Student: An aspartate sits among methionine and leucine side chains on a helix of our target, DNA polymerase III subunit delta from Aminobacterium. The target sequence is: MPALPTFITSSLMWLELKKALEKDSFPQSLSLMAPKQYQNDIVLAVARYILCENKNACGECLSCRSWHEELHPDLIQLGSLEKAPGIEECREGVMELSLSPVVSSRRLIVIYSAHALSLPAANSLLKIVEEPPERGAIIFMREAENFLPTLKSRCWNLSVVEEESVKQEKIPTSENEWKKWFERTSSMSAEEMDKQLLSWEAWAFEAKEFTLASHIDKLRLISESRKLSAGMMIDLILLALKEGFSFEYVFDNLW

The starting minibinder, 84 residues long, is: NIYEDPFRSFVAEIRSSVSAVFEDPSEETLREAIEAVEESFSEAYDRFEEIAEDNGDDEYIEFFLAFAKFLLDYAIPYLKELAQ

In silico complex, binder last:
Amino acid sequence: MPALPTFITSSLMWLELKKALEKDSFPQSLSLMAPKQYQNDIVLAVARYILCENKNACGECLSCRSWHEELHPDLIQLGSLEKAPGIEECREGVMELSLSPVVSSRRLIVIYSAHALSLPAANSLLKIVEEPPERGAIIFMREAENFLPTLKSRCWNLSVVEEESVKQEKIPTSENEWKKWFERTSSMSAEEMDKQLLSWEAWAFEAKEFTLASHIDKLRLISESRKLSAGMMIDLILLALKEGFSFEYVFDNLW
Amino acid sequence: NIYEDPFRSFVAEIRSSVSAVFEDPSEETLREAIEAVEESFSEAYDRFEEIAEDNGDDEYIEFFLAFAKFLLDYAIPYLKELAQ
């Protein structure tokens, strides 16, 4: 069984899926959004639970022993990580899902790249998503938020994302470093300013400069309010961080 | 931002005055710095009110007046501390 990274196995998506399987309350129509590189492993792990007669990937039942590498008689896979299935492939999958299970109590269809389904292909799936066969289950795999609304509204939607760590950046400490930073700011957007302040704050916390981190946090909140332009924020940053001017009371007086 | 020019002028004066007292923490430099900051605040305050009236702004003007007042109220004690 492939090992999933901790950020997936500790995610709300994974915990909710396992909880539903344990309670035998698993919804028949499911949409999972996850990073592409993990989707095949996620599918195989979930399929082992769904297709297991004990619904716990026991490894001992006839269904669990029927796996041949990544293939199972009751697992139907449409499309690929790179390309959504076309309407004809979808029609064939619907017919296959409607047949009786071979070795399991259920059949499972997985549709990859569901965010890229054409309108005709997606429409061919509406009926089976609304009224799945009693022993059928449907999983749409996607890597993006765009998913045909008519399908999305008929699915239990779960997601996991790989969070990026905040990139740390040391605050300037010399006249030359501040001048160099100031020269970079001529084209900085409000969002880029927020990112800059967050990067400095993350560095300050790691360096255990907690007073500095508190000052940066206050500047970040002012920037996020969008009441000041980037130029106005540059001047406040220089005043607060270069010249040492503290904004300890700003939020109590401006909220 | 219609308030940018007077806001940035005021902040620039605070920065200039902070630098001046840091380099020469004499009572004369402190007195001159406080007078410059107070004068710059008065000019910015008047300019903010003029800009708000000219543009019909009743949404942001109170924020900018309060923020400038906050900067003044902090700047004066800070300058005195630097001179100590």

How do they meet?

Tutor: That aspartate is the target's D235. Binder helix 1 lies along it and its neighbours M232 and L239, while helix 3 covers target residues including F245, F247 and L254. All structures and outcomes here are computed rather than measured, with each variant ranked by how a model rates its predicted interface. Each swap is made on the best design so far, the reference.

Student: The first trial is E4N. Binder E4, in helix 1, hydrogen-bonds to target S229 and rests against M232. What happens?

Tutor: It ranks far lower, and the model cannot place the binder confidently. Asparagine is shorter and uncharged, so it may lack the reach or the charge to hold the serine hydroxyl.

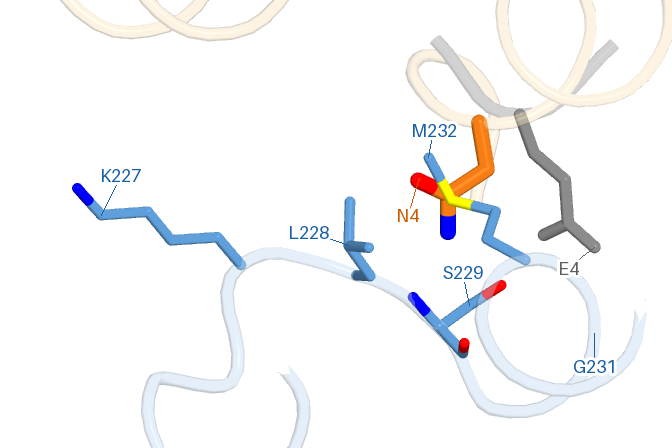
E4N laid onto the reference pose near target S229 and M232, with the old side chain gray, the new one orange and target residues blue. Throughout, dashed lines are the polar contacts of just the one model drawn; a bond that most other predictions lack is treated as absent in the text.

Student: What about R8Q? Binder R8, a turn along, forms a salt bridge with target D235, hydrogen-bonds to the G231 backbone and touches M232.

Tutor: The swap is predicted to be very damaging, leaving no reliable pose. Glutamine can donate hydrogen bonds, but it has no charge to pair with the aspartate, which may be part of the cost.

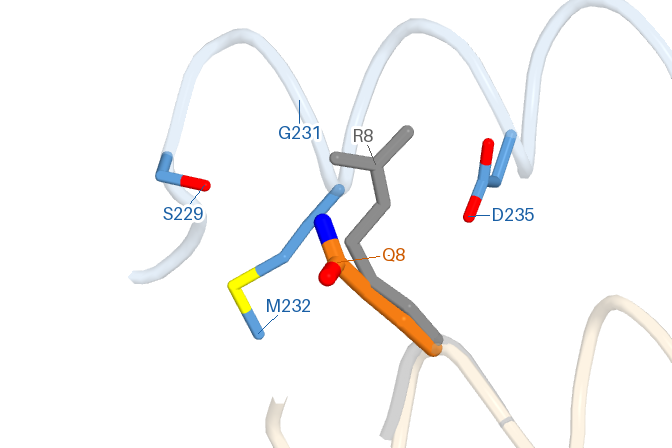
R8Q overlaid on the reference pose beside target G231, M232 and D235.

Student: And E4P, back at the glutamate that meets target S229 and M232?

Tutor: That ranks far below the reference, with the binder's placement uncertain. Proline offers no side-chain hydrogen bond and may also disturb the helix.

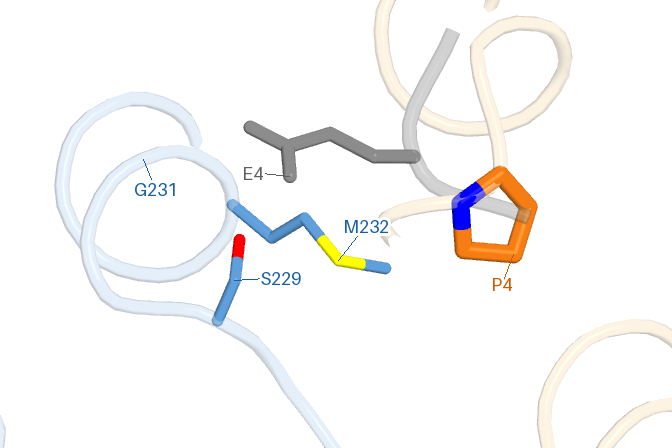
E4P superimposed on the reference pose near target S229 and M232.

Student: How does R8S fare, replacing the arginine that contacts target G231, M232 and D235?

Tutor: It also ranks much lower, and no dependable pose emerges. Serine is probably too short to span those contacts, besides being neutral.

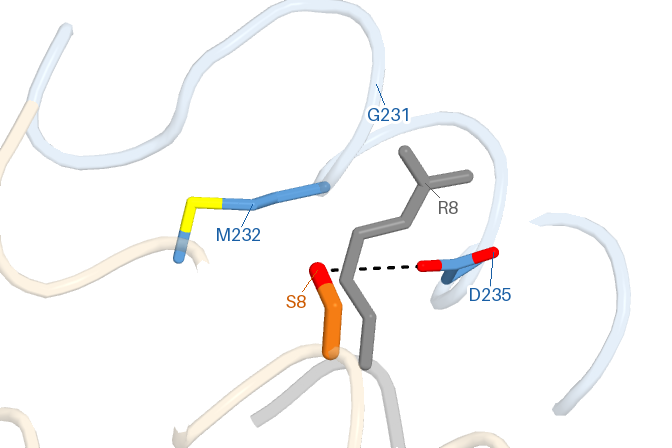
R8S with target G231, M232 and D235.

Student: In helix 3, binder F63 lies against target K227 and L254. What does F63Y do?

Tutor: It ranks lower, though the drop is less severe. The pose is too uncertain to show why, but the added hydroxyl may be costly to bury.

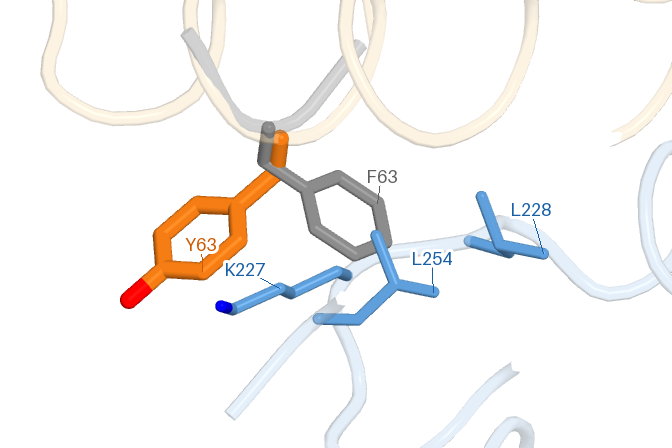
F63Y laid onto the reference pose among target K227, L228 and L254.

Student: R8K puts another positive residue where arginine meets target D235, G231 and M232. What is the result?

Tutor: It is predicted to be strongly damaging, with no trustworthy pose. Since glutamine, serine and lysine all fall far behind, charge alone seems insufficient. Arginine's broad guanidinium group may be what engages the aspartate and the backbone together.

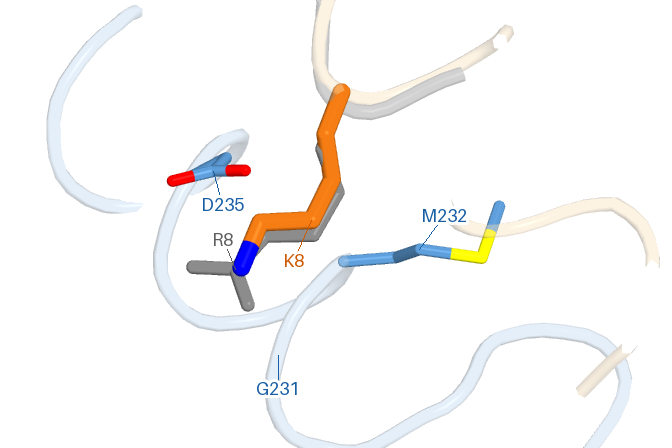
R8K beside target G231, M232 and D235.

Student: Next is Y78L. Binder Y78, in helix 3, hydrogen-bonds to the target backbone at E243 and G244 and leans on G244 and F245.

Tutor: The variant ranks far lower, and its binding mode is unresolved. Leucine is hydrophobic but has neither ring nor hydroxyl, and either could matter for holding this target loop.

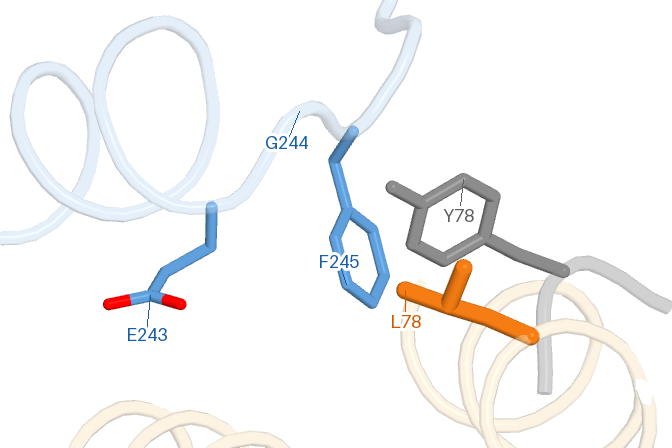
Y78L near target E243, G244 and F245.

Student: Binder L71, on the same helix, touches target F247. How does L71F do?

Tutor: Heavy damage is predicted, and the model settles on no clear arrangement. The larger, stiffer ring may crowd a space that fits leucine.

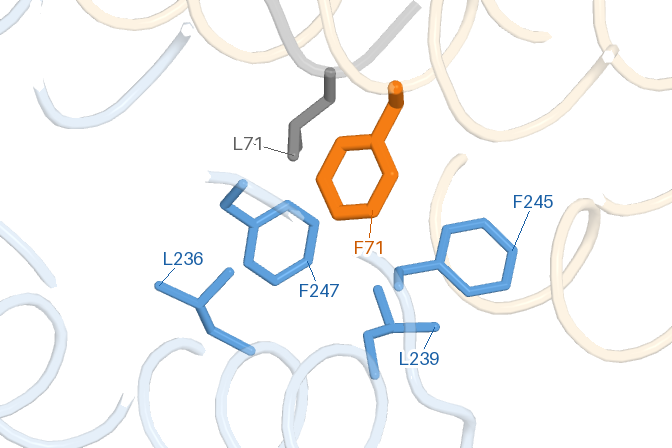
L71F among target L236, L239, F245 and F247.

Student: What about F22K? Binder F22, in helix 1, has no consistent contact with the target.

Tutor: It ranks higher and becomes the reference. K22 forms a salt bridge with target E243 and hydrogen-bonds to its backbone, which likely adds an anchor at the edge of the interface.

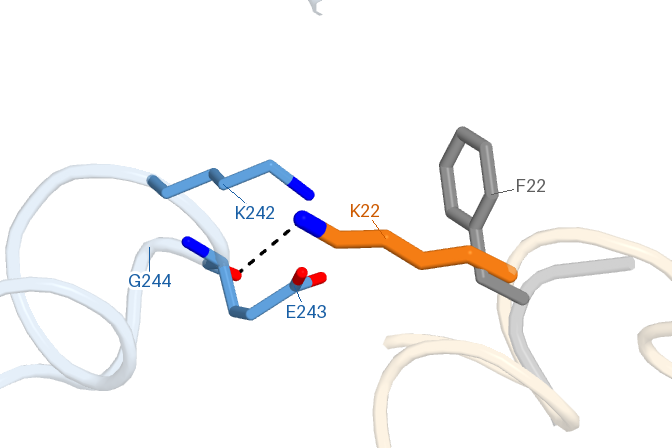
F22K beside target K242, E243 and G244.

Student: Then comes N1D. Binder N1, in the opening loop, hydrogen-bonds to the backbone of target K227 and touches M232.

Tutor: This one ranks far lower. D1 loses that bond and only grazes M232. Elsewhere, binder Y78 loses its bond to target G244, while binder Y74 gains contact with target V250. Aspartate's side chain cannot donate a hydrogen bond as asparagine's does, which may loosen this end.

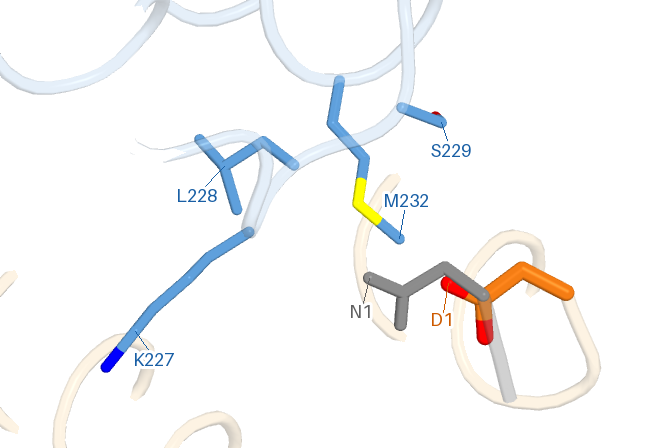
N1D near target K227, S229 and M232.

Student: Binder A75, in helix 3, sits against target F245. What follows from A75Y?

Tutor: The ranking falls steeply, and the pose becomes unreliable. There is probably too little room for a tyrosine here.

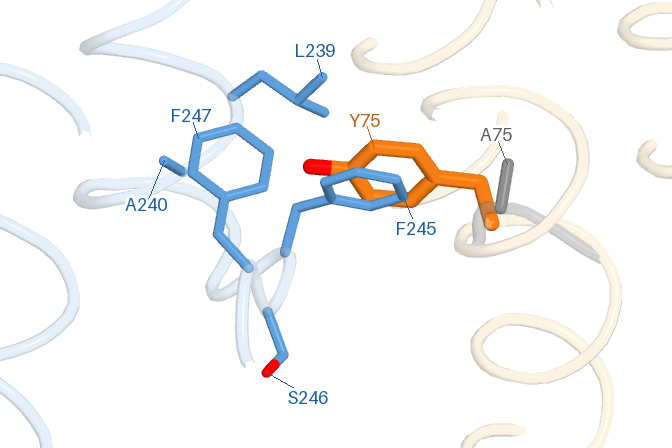
A75Y overlaid on the reference pose near target L239, F245 and F247.

Student: And I14Y, where the helix 1 isoleucine meets target L239 and F245?

Tutor: It is predicted to be very damaging too. Without a confident structure the reason is a guess, but a long ring with a polar tip may fit this hydrophobic patch poorly.

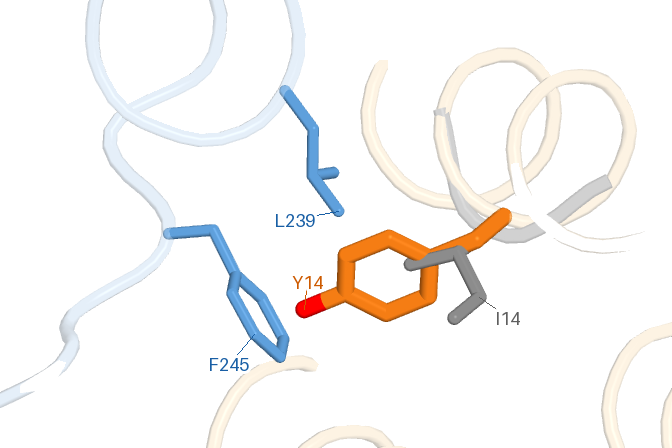
I14Y superimposed on the reference pose beside target L239 and F245.

Student: Binder A12, also in helix 1, makes no lasting target contact. How does A12R compare?

Tutor: It is predicted to be advantageous, and joins K22 in the reference. R12 lies against target D235 and forms a salt bridge, apparently giving that aspartate another partner alongside binder R8.

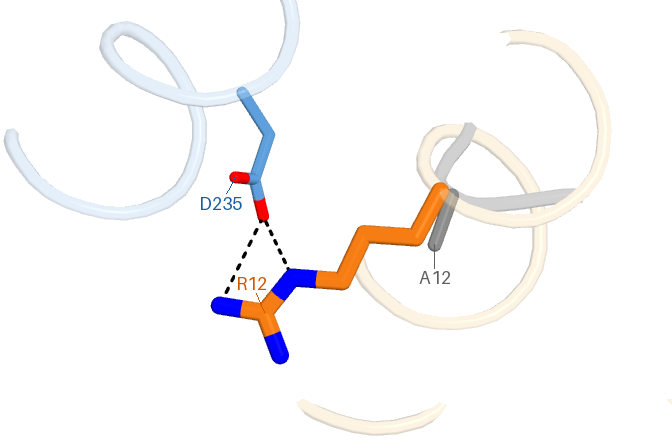
A12R with target D235.

Student: What of F7Y? In this reference, binder F7 in helix 1 rests on target L228 and M232.

Tutor: It ranks lower. Y7 keeps both contacts and adds a hydrogen bond to the M232 backbone, so the contacts do not explain the drop. Perhaps stripping water from the hydroxyl costs more than the bond returns.

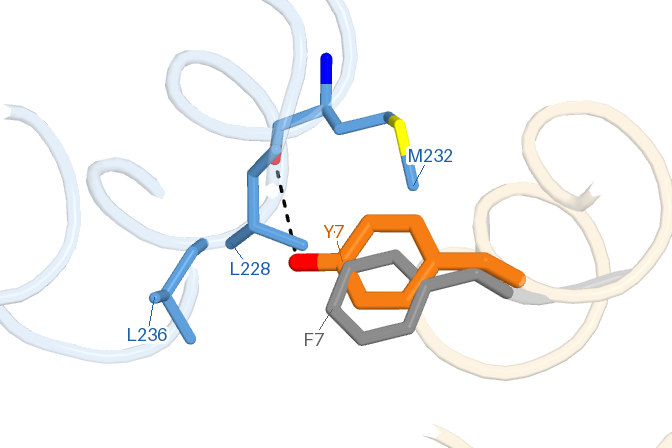
F7Y among target L228, M232 and L236.

Student: R12K changes the arginine just paired with target D235. Where does it rank?

Tutor: About level, so the swap is predicted to be tolerated, and R12 stays. K12 still touches D235 but without the salt bridge. A long, positive side chain nearby may be enough here, in contrast to binder position 8.

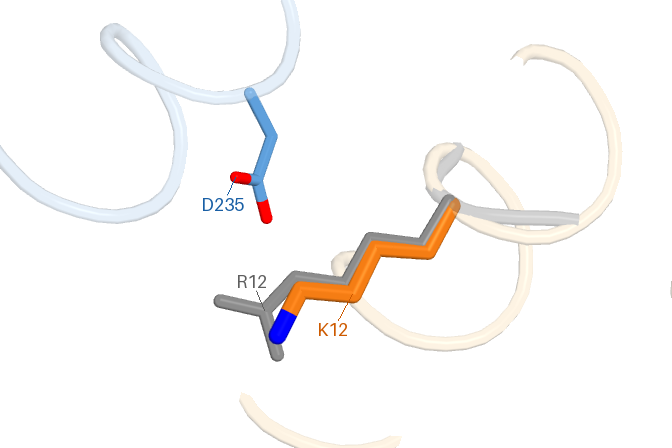
R12K beside target D235.

Student: Binder V18, in helix 1, only brushes target E243. What does V18I do?

Tutor: It ranks far higher and is carried forward. I18 now sits against E243. Binder F67 gains target F247, and binder F70 gains target F245 and N253, while binder F7 and A75 lose target L228 and F245, respectively. The extra carbon may fill a gap and reseat both helices.

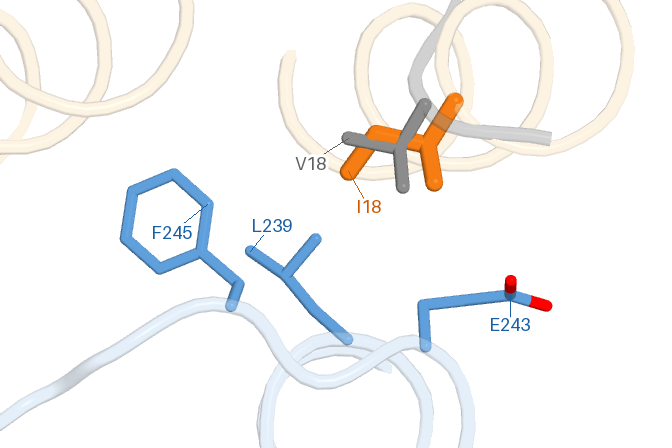
V18I near target L239, E243 and F245.

Student: And I18K, putting lysine where that isoleucine meets target E243?

Tutor: It ranks far lower, even though K18 makes a salt bridge and a backbone hydrogen bond with E243. Binder R15 trades its salt bridge with target D235 for one with E243, and comes near the target's like-charged K242. Binder V11 and R12 lose packing against target L236 and D235, though binder F70 gains target L254. The new bonds seemingly fail to repay the disturbance along helix 1.

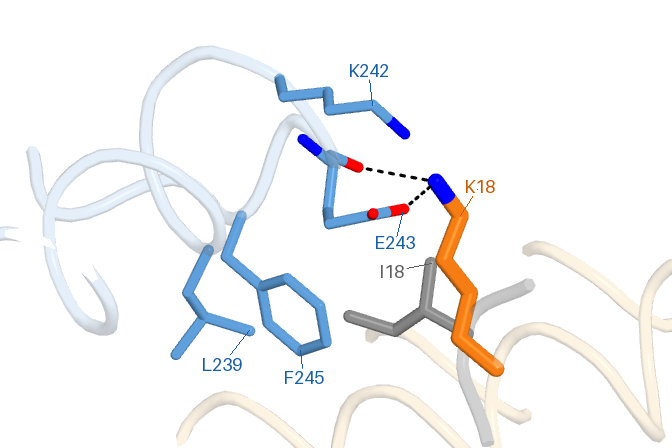
I18K among target L239, K242, E243 and F245.

Student: Binder A66, in helix 3, skims target N253 and L254. What about A66S?

Tutor: The ranking is essentially unchanged, so the reference keeps alanine. S66 lightly touches the same residues plus target W255, suggesting a peripheral spot where either small side chain fits.

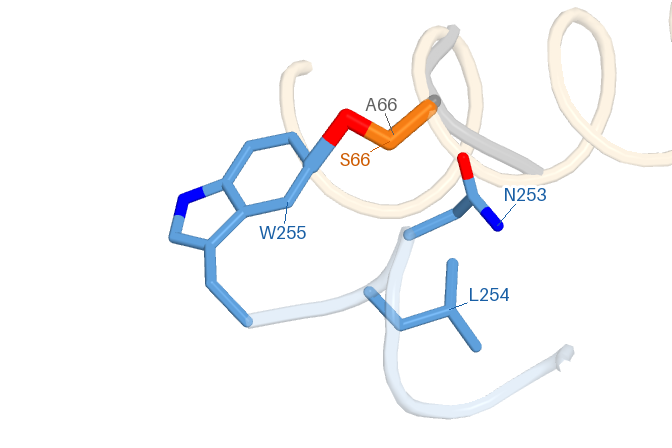
A66S near target N253, L254 and W255.

Student: Which design is best overall?

Tutor: The one carrying F22K, A12R and V18I, which ranks far above the start and has a confidently predicted interface. Its sequence is: NIYEDPFRSFVREIRSSISAVKEDPSEETLREAIEAVEESFSEAYDRFEEIAEDNGDDEYIEFFLAFAKFLLDYAIPYLKELAQ

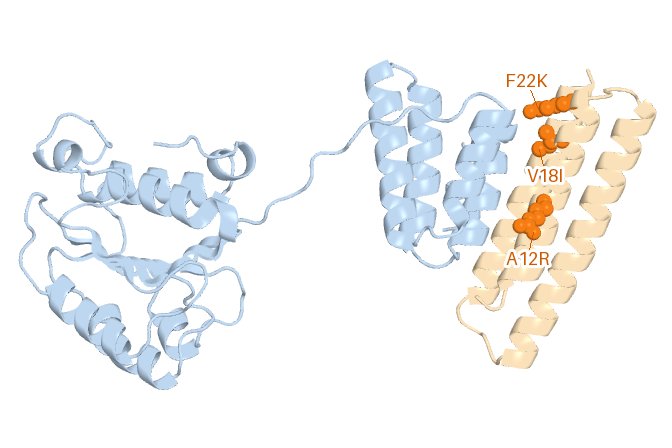
The whole final complex, with the target pale blue, the binder pale orange and the side chains changed from the start as orange spheres.

Student: So what does this target want from a binder?

Tutor: The predictions favor a closely fitted hydrophobic face, bordered by positive side chains that meet the target's acids. Target D235 pairs with binder R8, R12 and R15, with arginine preferred at 8 and lysine also tolerated at 12. Target E243 is best served by isoleucine at binder position 18 and lysine at 22.

Binder F7, V11 and I14 cover the target helix from M232 to L239, while binder F63, F64, F67, F70, L71 and Y74 cover the adjoining, largely hydrophobic surface, although several of those roles rest on modelled contacts alone. Binder N1, E4 and Y78 supply hydrogen bonds at either end of the site and appear worth keeping.

The predictions disfavor aromatic bulk at binder positions 14, 71 and 75, added hydroxyls at 7 and 63, and lysine at 18. They favor new polar contacts that leave the surrounding fit intact.